# A nanobody against a hydrogenase maturation protein, mutation by mutation

## The target and its site

The target was a hydrogenase expression/formation protein from the Terrabacteria group, possibly a single domain of it. Proteins of this kind help hydrogenase enzymes mature.

Target sequence: MKKIVLLGIGNLLYSDEGLGVQVVQALQREYFFPDNVEVVDGGTQGLLLLEYLEEADYFLCVDAVNGGEEPGTLIRMEREELPHYVGIKMSQHQLGFQEVLALARLRGTLPEKIVLLGLQPASFDFGMELSAPIYQALPTLKEALLEQLREWDAMPLKIE

The binder was a nanobody of 124 residues, numbered here straight along its chain.

Starting nanobody: QVQLQESGGGLVQTGGSLRLSCKASGRTVSDLSVAWSRQAPGKQREFVASITAGSGTTYYSGSVKGRFTVSRDNAKETVYLQMNDLKPEDSAVYYCAAKLLLVSGTIERSKTYWGRGTQVTVSS

Structure prediction before any mutation:
Amino acid sequence: MKKIVLLGIGNLLYSDEGLGVQVVQALQREYFFPDNVEVVDGGTQGLLLLEYLEEADYFLCVDAVNGGEEPGTLIRMEREELPHYVGIKMSQHQLGFQEVLALARLRGTLPEKIVLLGLQPASFDFGMELSAPIYQALPTLKEALLEQLREWDAMPLKIE
Amino acid sequence: QVQLQESGGGLVQTGGSLRLSCKASGRTVSDLSVAWSRQAPGKQREFVASITAGSGTTYYSGSVKGRFTVSRDNAKETVYLQMNDLKPEDSAVYYCAAKLLLVSGTIERSKTYWGRGTQVTVSS
Repeated sequence: MKKIVLLGIGNLLYSDEGLGVQVVQALQREYFFPDNVEVVDGGTQGLLLLEYLEEADYFLCVDAVNGGEEPGTLIRMEREELPHYVGIKMSQHQLGFQEVLALARLRGTLPEKIVLLGLQPASFDFGMELSAPIYQALPTLKEALLEQLREWDAMPLKIE
Repeated sequence: QVQLQESGGGLVQTGGSLRLSCKASGRTVSDLSVAWSRQAPGKQREFVASITAGSGTTYYSGSVKGRFTVSRDNAKETVYLQMNDLKPEDSAVYYCAAKLLLVSGTIERSKTYWGRGTQVTVSS
């Protein structure tokens, strides 16, 4: 059975930058996952994320993604597209997720499958609230994440 | 590491009752959020009932609400599912699951553990 990591990235203090963490926290509360899935609130913990990337066979990442699209647009990138990924970094002192990916590539430890699902952000203002376009798009992002898990035979059980 | 063992399944007549047990080892059961699910042949796994870590708040699917009761016995490290007024459509393999939240520094992660299941068969 493949080891799956679902990881959210972001900073909850800067509005839409926190969307990856907020979605993962919501899924963690609402579902019981299969035993081969580990759900991780990665926050802004750059290099510490390497361990979770390297332990996974399939890695599903959730983040705010600058794709040049309208705010709230769903963006999906797979392993081969990730070198072109433009993530959102608010701190110059933290290793970004792109750098973690590059390090794993150099180490020969990249997962067999990597998918990034995210939304085009609208706001990075100080505050914990998501912008209206992002808040309205969360159900679409959640559904895309669940569909990816279903495709990996890892459908979680929703708590009613 | 958490291990779960279900027991208490069997054959019962329509209208009858069974009590399923989910015995936890490796962690104190009150620290676990525990859910019961079921799967009939050819059907998708479905949520039945759950009890939260700590507070013990319970949730039930609409199909079992009022008939089933989930409870926790900390002394026995066991979560129970009391199933009353059983119907043929309740026939399934019943699984318990436990969700464990782990915190390491500022990183929070969760892992879910599943039991092997116990068969419940309700005859007409």

Everything said here about binding comes from a structure prediction model; no assay has measured any of it, and the poses are computed too.

The site on the target had three parts. A short helix, Q28 to E30, ran into a loop with two exposed aromatics, F32 and F33. Beside it lay a strand, V37 to D41, which mixed greasy valines with the acids E38 and D41, and a second helix offered L48, L49 and Y52. The C-terminal tail, L157 to E160, closed the far edge.

The nanobody met this surface mostly with CDR3. In the starting pose, the K99 side chain hydrogen-bonded to the backbone of Q28 and Y31 and lay against F32. R109 formed a salt bridge with E38, while E108 and S110 paired backbone to backbone with D41 and V39. A35 and A97 sat on F32, and the framework residues F47 and W114 reached the tail. This was the first reference.

## A to R at position 98, R to Y at position 109

The first variant changed two CDR3 residues. The paired mutations were predicted to compromise affinity for the target, and by a large margin. In the reference, A98 only grazed the target's F32, while R109 held E38 in a salt bridge and lay along V40 and Y52. The model could not place the variant reliably, so its new contacts are unknown. One plausible reason is charge: tyrosine could stack on Y52 but could not pair ionically with E38. A98R may have contributed as well. The reference stayed as it was.

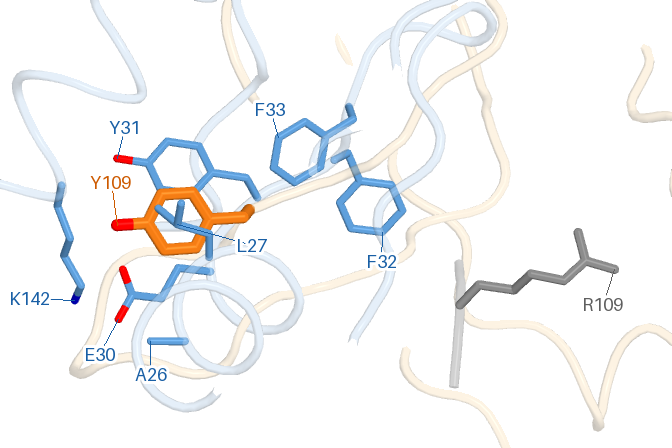
Close-up of R109Y laid onto the earlier design's pose, with the old side chain in gray, the new one in orange and target residues including E30, F32 and F33 in blue. Only one of the repeated predictions is pictured each time, with dashes for its possible hydrogen bonds; the text goes by what most predictions agree on, which may be fewer bonds.

## E to D at position 108, S to A at position 110

This variant also changed two neighbors of R109. Our model suggested that the pair strongly hindered recognition of the target. E108 had paired with D41 through its backbone, its acidic side chain uncomfortably close to that aspartate. S110 had hydrogen-bonded to Q28 and paired with V39. Aspartate kept the like charge near D41, and alanine gave up the serine's hydroxyl, which may be why the variant suffered. No dependable pose emerged, and the two effects could not be separated. The reference was unchanged.

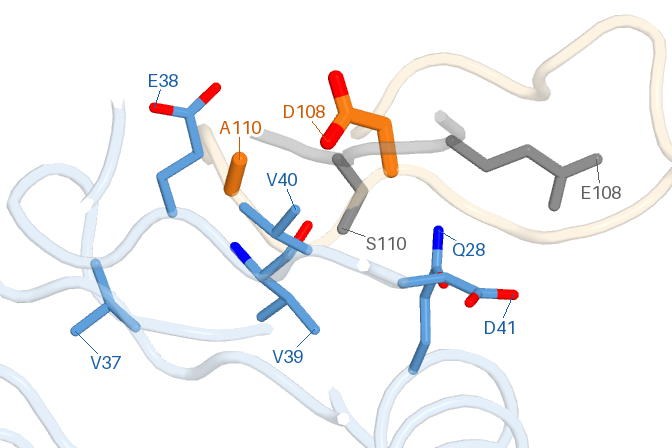
Close-up of S110A and E108D laid onto the earlier design's pose, with target residues Q28, E38, V39 and D41 among those drawn.

## R to K at position 109, S to D at position 110

Here a positive charge was kept at 109 and a negative one introduced at 110. Seemingly, this variant's predicted affinity was far lower than that of the reference. Lysine could still in principle attract E38, but it lacks arginine's broad, flat head, which had covered V40 and Y52. Aspartate put an acid beside a strand that already carried E38 and D41, so repulsion is a reasonable guess. With no trustworthy pose, neither mutation could be blamed alone, and the reference stood.

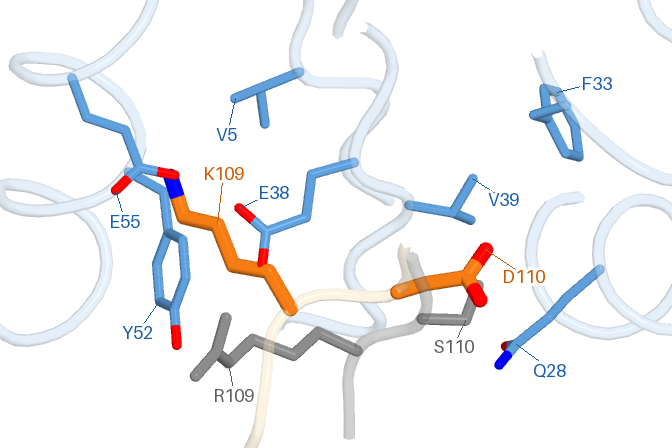
Close-up of R109K and S110D laid onto the earlier design's pose, with Q28, E38, V39 and Y52 among the target residues drawn.

## S to Y at position 50, A to M at position 98, S to G at position 110

Three mutations came together in this variant, one in CDR2 and two in CDR3. Carrying them, the binder was predicted to bind much worse than the reference. S50 and A98 had made only glancing contact, with the target's I159 and F32 respectively, so the larger side chains were entering places that had held small ones. At 110, glycine removed the side chain that had met Q28. Crowding and that loss are both possible causes, but the model gave no firm pose to decide between them. The reference was kept.

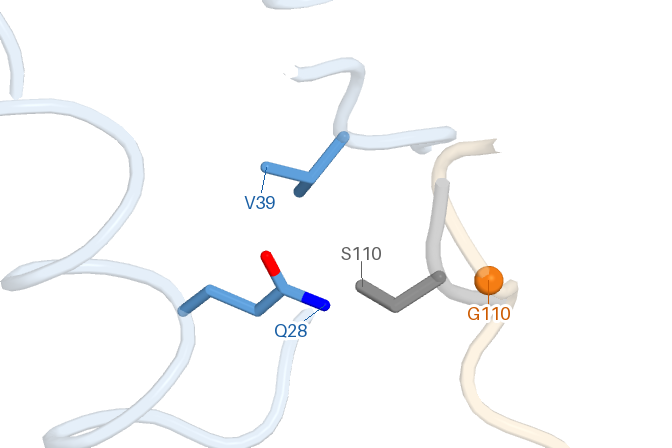
Close-up of S110G laid onto the earlier design's pose, with target residues Q28 and V39 drawn.

## G to D at position 56, T to E at position 58, E to S at position 108

The next variant placed two acids in CDR2 and took one out of CDR3. These mutations together were predicted to boost affinity for the target, and the gain was large. Neither position 56 nor position 58 touched the target steadily, before or after. At 108, serine kept the backbone pairing with D41 while removing the like charge beside it. Relief of that repulsion is the likeliest reading of the contacts, although the CDR2 changes were never tested apart from it. D56, E58 and S108 all went forward in the new reference.

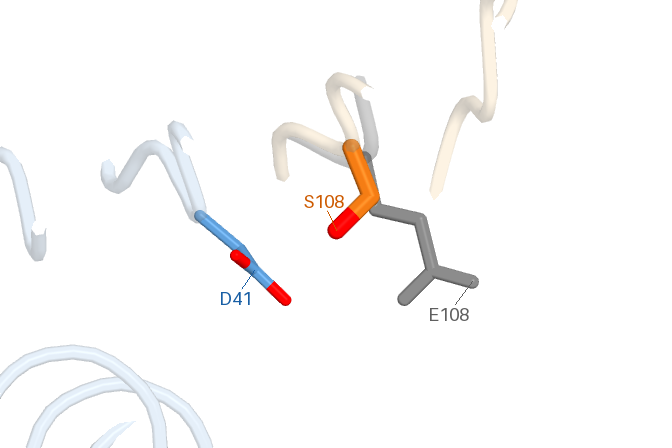
Close-up of E108S, with target residue D41 drawn.

## K to R at position 99, L to F at position 101, R to S at position 109

This variant altered three CDR3 residues in the new reference. Our model suggested that they greatly hindered recognition of the target. R99 still hydrogen-bonded to the backbone of Q28 and lay on F32, but the bond to Y31 was gone. F101 lost the slight touch that L101 had made on Q28. S109 kept a hydrogen bond to E38 but not the salt bridge. I107 and K111 picked up packing on L49 and E38, which evidently did not compensate. Losing the charge pair probably hurt, though the three changes were not separated. The reference did not move.

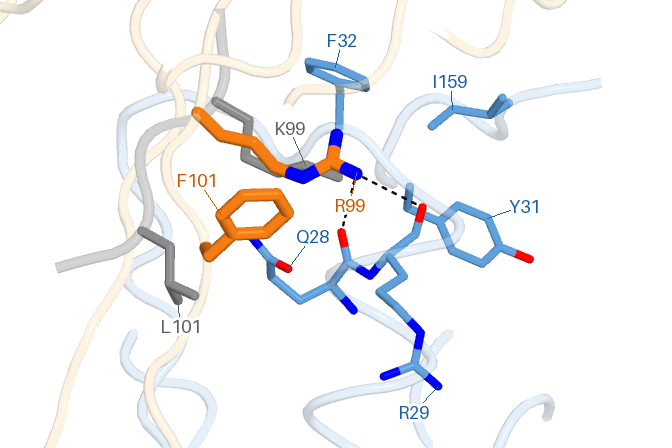
Close-up of K99R and L101F, with target residues Q28, Y31 and F32 among those drawn.

## A to I at position 97, K to N at position 99

Both mutations here sat at the start of CDR3, over the target's F32. Seemingly, the variant's predicted affinity was far below that of the reference. A97 had been a small residue resting on F32, and K99 had reached past it to the backbone of Q28 and Y31. Isoleucine is bulkier, and asparagine is shorter and uncharged, so crowding and lost reach are both plausible. The pose was too uncertain to say which mattered, and the reference remained.

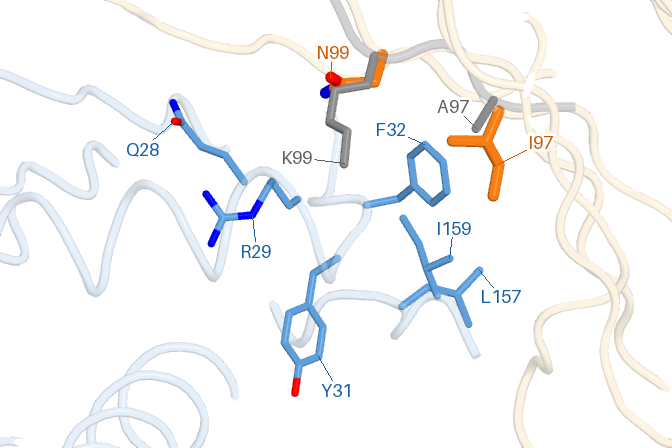
Close-up of K99N and A97I, with target residues Q28, Y31, F32 and L157 among those drawn.

## S to D at position 110

This time a single mutation was tested. Carrying aspartate at 110, the binder was predicted to bind much worse than the reference. S110 had hydrogen-bonded to Q28, packed on it, and paired with V39 through the backbone. No confident placement was available for the aspartate, but its negative charge lay near the target's acidic strand, which probably made it unwelcome. Since nothing else had changed, this loss belonged to S110D itself. The reference kept its serine.

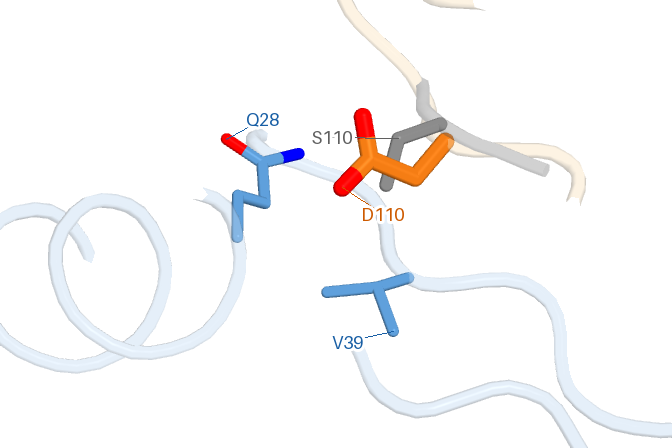
Close-up of S110D, with target residues Q28 and V39 drawn.

## A to K at position 35, T to V at position 112

This variant touched both sides of the aromatic loop. The two mutations were predicted to compromise affinity for the target severely. A35, in CDR1, had rested on F32. T112 had packed on F32 and F33, and its side chain had hydrogen-bonded to the backbone of F33. Valine is about the size of threonine but cannot make that bond, and lysine brought a long charged chain to a greasy contact. Either could have done the damage; the model offered no reliable pose. The reference was retained.

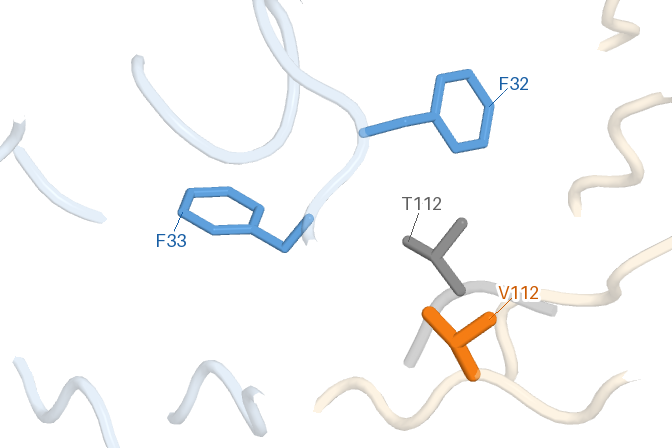
Close-up of T112V, with target residues F32 and F33 drawn.

## T to V at position 52, K to E at position 99

The next pair joined a CDR2 change to a charge reversal in CDR3. Our model suggested that recognition of the target was badly hindered. T52 had made no steady contact, whereas K99 had been bonded to the backbone of Q28 and Y31 and laid against F32. Glutamate is shorter than lysine and carries the opposite charge, with the target's E30 in the same neighborhood, so it seems the likelier culprit. T52V was not tested alone, however, and the pose was unclear. The reference stayed put.

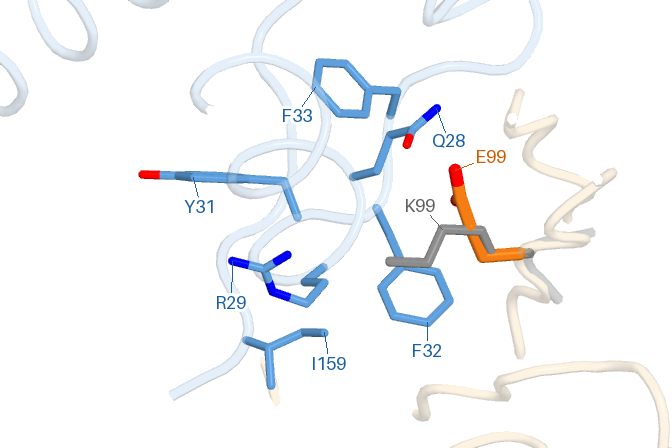
Close-up of K99E laid onto the earlier design's pose, with target residues Q28, Y31 and F32 among those drawn.

## A to S at position 53, S to D at position 55, L to A at position 100

These three mutations lay in CDR2 and CDR3. Seemingly, the variant's predicted affinity was about the same as that of the reference. None of the three positions made steady contact with the target before the change, and none did afterward. That fits the result: side chains that do not meet the target have little direct say in binding. With no gain, the mutations were not carried forward.

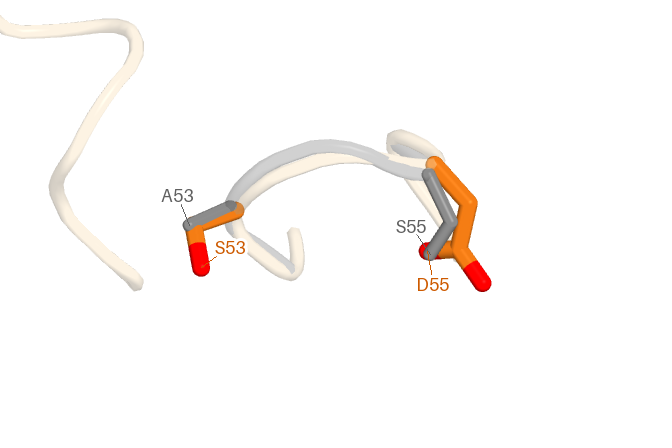
Close-up of A53S and S55D, with no target residue near enough to be drawn.

## A to M at position 97

Position 97 came up again, now by itself. Carrying methionine there, the binder was predicted to bind worse than the reference, by a clear margin. M97 still packed on F32 and even added packing on L157. Yet W114, the framework tryptophan, lost its own packing on L157. The longer side chain probably took space that the tryptophan had used, a poor trade on these contacts. The reference kept alanine.

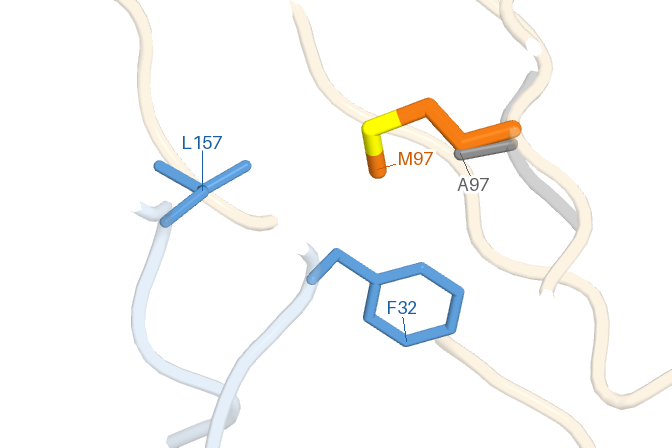
Close-up of A97M, with target residues F32 and L157 drawn.

## A to S at position 35, Y to R at position 59, L to F at position 101

Three loops changed at once in this variant. The mutations were predicted to compromise affinity for the target, plainly though not drastically. S35 still packed on F32, and F101 now packed on Q28, where leucine had only brushed it. At 59, though, arginine merely grazed I159 and E160, where tyrosine had packed on I159, and F47 lost its packing on L157. Weaker greasy contact with the tail is the likeliest cause, with the three mutations unseparated. The reference held.

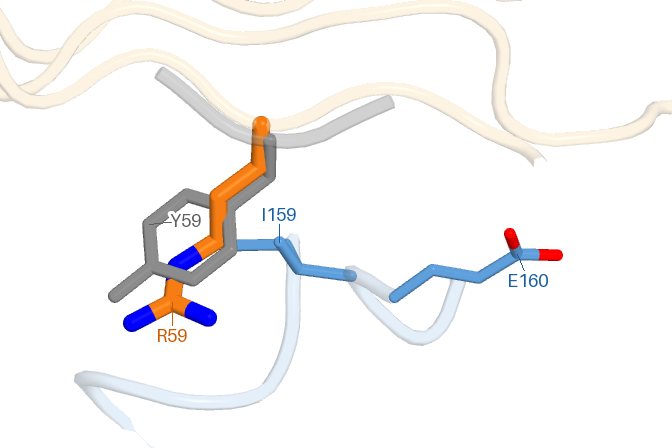
Close-up of Y59R, with target residues I159 and E160 drawn.

## S to T at position 33, L to D at position 101, T to S at position 112

Another three-part variant returned to the aromatic loop. Our model suggested that it hindered recognition of the target by a wide margin. T33 gained packing on F32. S112 kept the side-chain hydrogen bond to the backbone of F33 and its packing there, but lost F32, as might be expected of a residue one methyl smaller. D101 lost the faint touch on Q28. These shifts were modest, and they do not fully explain so large a drop. The reference was unchanged.

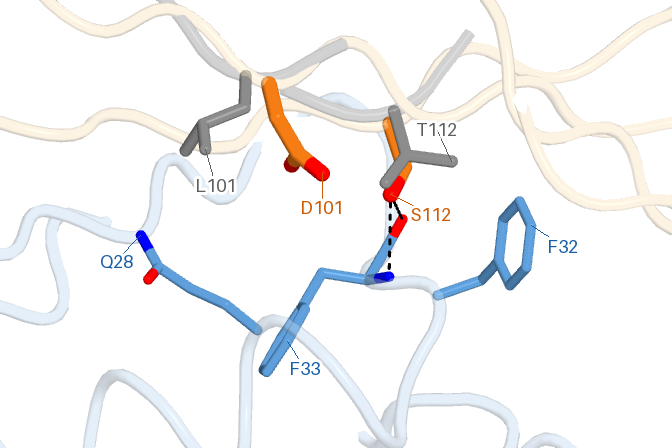
Close-up of T112S and L101D, with target residues Q28, F32 and F33 drawn.

## D to E at position 31, T to G at position 106

This variant paired a CDR1 change with one in CDR3. Seemingly, its predicted affinity was higher than that of the reference, a plain gain. Position 31 met nothing on the target in either form. T106 had barely reached D41, and G106 did little more, brushing D41 and Q45. The visible difference was next door, where I107 now packed on L49. Glycine's flexibility may have let the loop settle, but that is a guess, and D31E was not isolated. E31 and G106 both joined the reference.

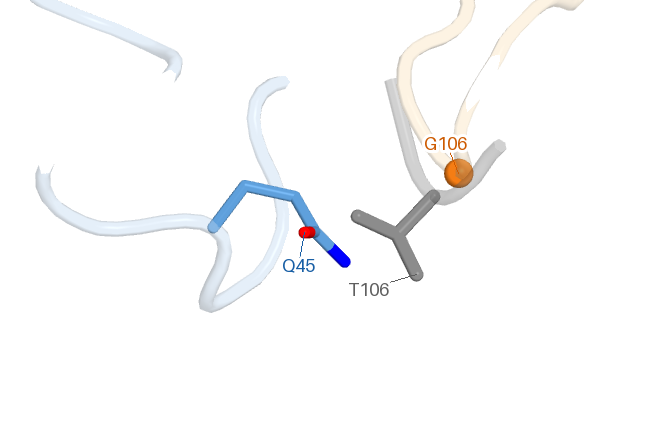
Close-up of T106G, with target residue Q45 drawn.

## S to L at position 110

Here one mutation was made on the updated reference. Carrying leucine at 110, the binder was predicted to bind better than the reference, again by a plain margin. By now S110 packed on Q28 and paired with V39 through its backbone, without the earlier side-chain bond. L110 kept both contacts and added packing on F33. K99 gained a hydrogen bond to the backbone of R29, and K111 packed on E38. A larger greasy side chain probably suited the aromatic F33, and the gain belonged to this mutation alone. L110 was carried forward.

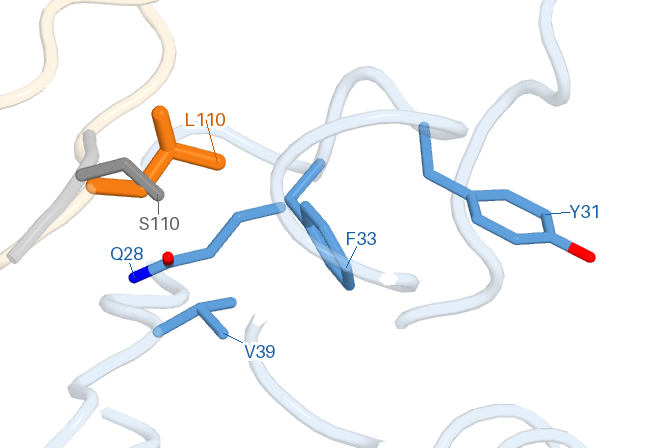
Close-up of S110L, with target residues Q28, Y31, F33 and V39 drawn.

## The best design

That variant was the best of the series, predicted to bind far better than the starting nanobody. It carried E31, D56, E58, G106, S108 and L110, and its computed interface was confident.

Final nanobody: QVQLQESGGGLVQTGGSLRLSCKASGRTVSELSVAWSRQAPGKQREFVASITAGSDTEYYSGSVKGRFTVSRDNAKETVYLQMNDLKPEDSAVYYCAAKLLLVSGGISRLKTYWGRGTQVTVSS

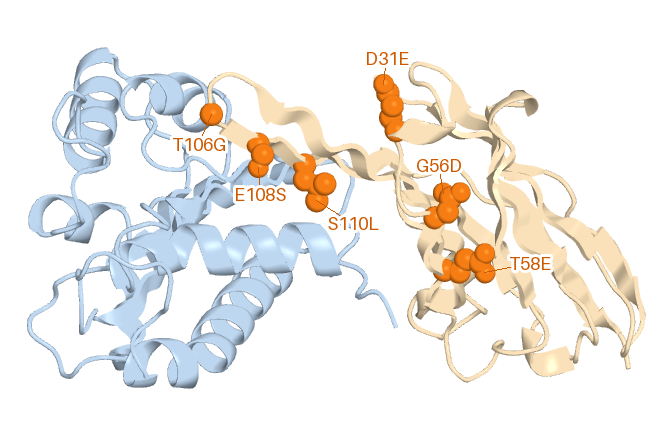
The whole final complex, with the target in pale blue, the binder in pale orange and the side chains that differ from the start shown as orange spheres.

## What this target wants from a binder

The predictions favored a CDR3 that matched the target's strand and its aromatic loop together. Position 110 taught the clearest lesson: leucine helped on its own and aspartate hurt on its own, so this spot favored a greasy side chain over an acid. Alanine and glycine also appeared in losing variants there, but always with other changes.

At 108, the favored residue was a small, neutral serine that kept the backbone pairing with D41, though its gain came alongside two CDR2 mutations. At 109, arginine was the residue to keep, for its salt bridge with E38 and its cover over V40 and Y52. Tyrosine, lysine and serine all fared far worse, each in company. Lysine at 99 looked similarly hard to replace: arginine, asparagine and glutamate all sat in losing combinations.

Around F32, the predictions favored a compact residue at 97, where methionine alone did harm. Alanine at 35 and threonine at 112 also looked worth keeping, with less certainty. Tyrosine at 59 appeared to suit the greasy tail better than arginine. F47 and W114 met that tail too but were never mutated, so their importance is inferred from contacts only.

What to avoid, then, is extra negative charge facing E38 and D41, and bulk that pushes W114 off L157. Positions without target contact, such as 53, 55 and 100, gave little to work with when changed together.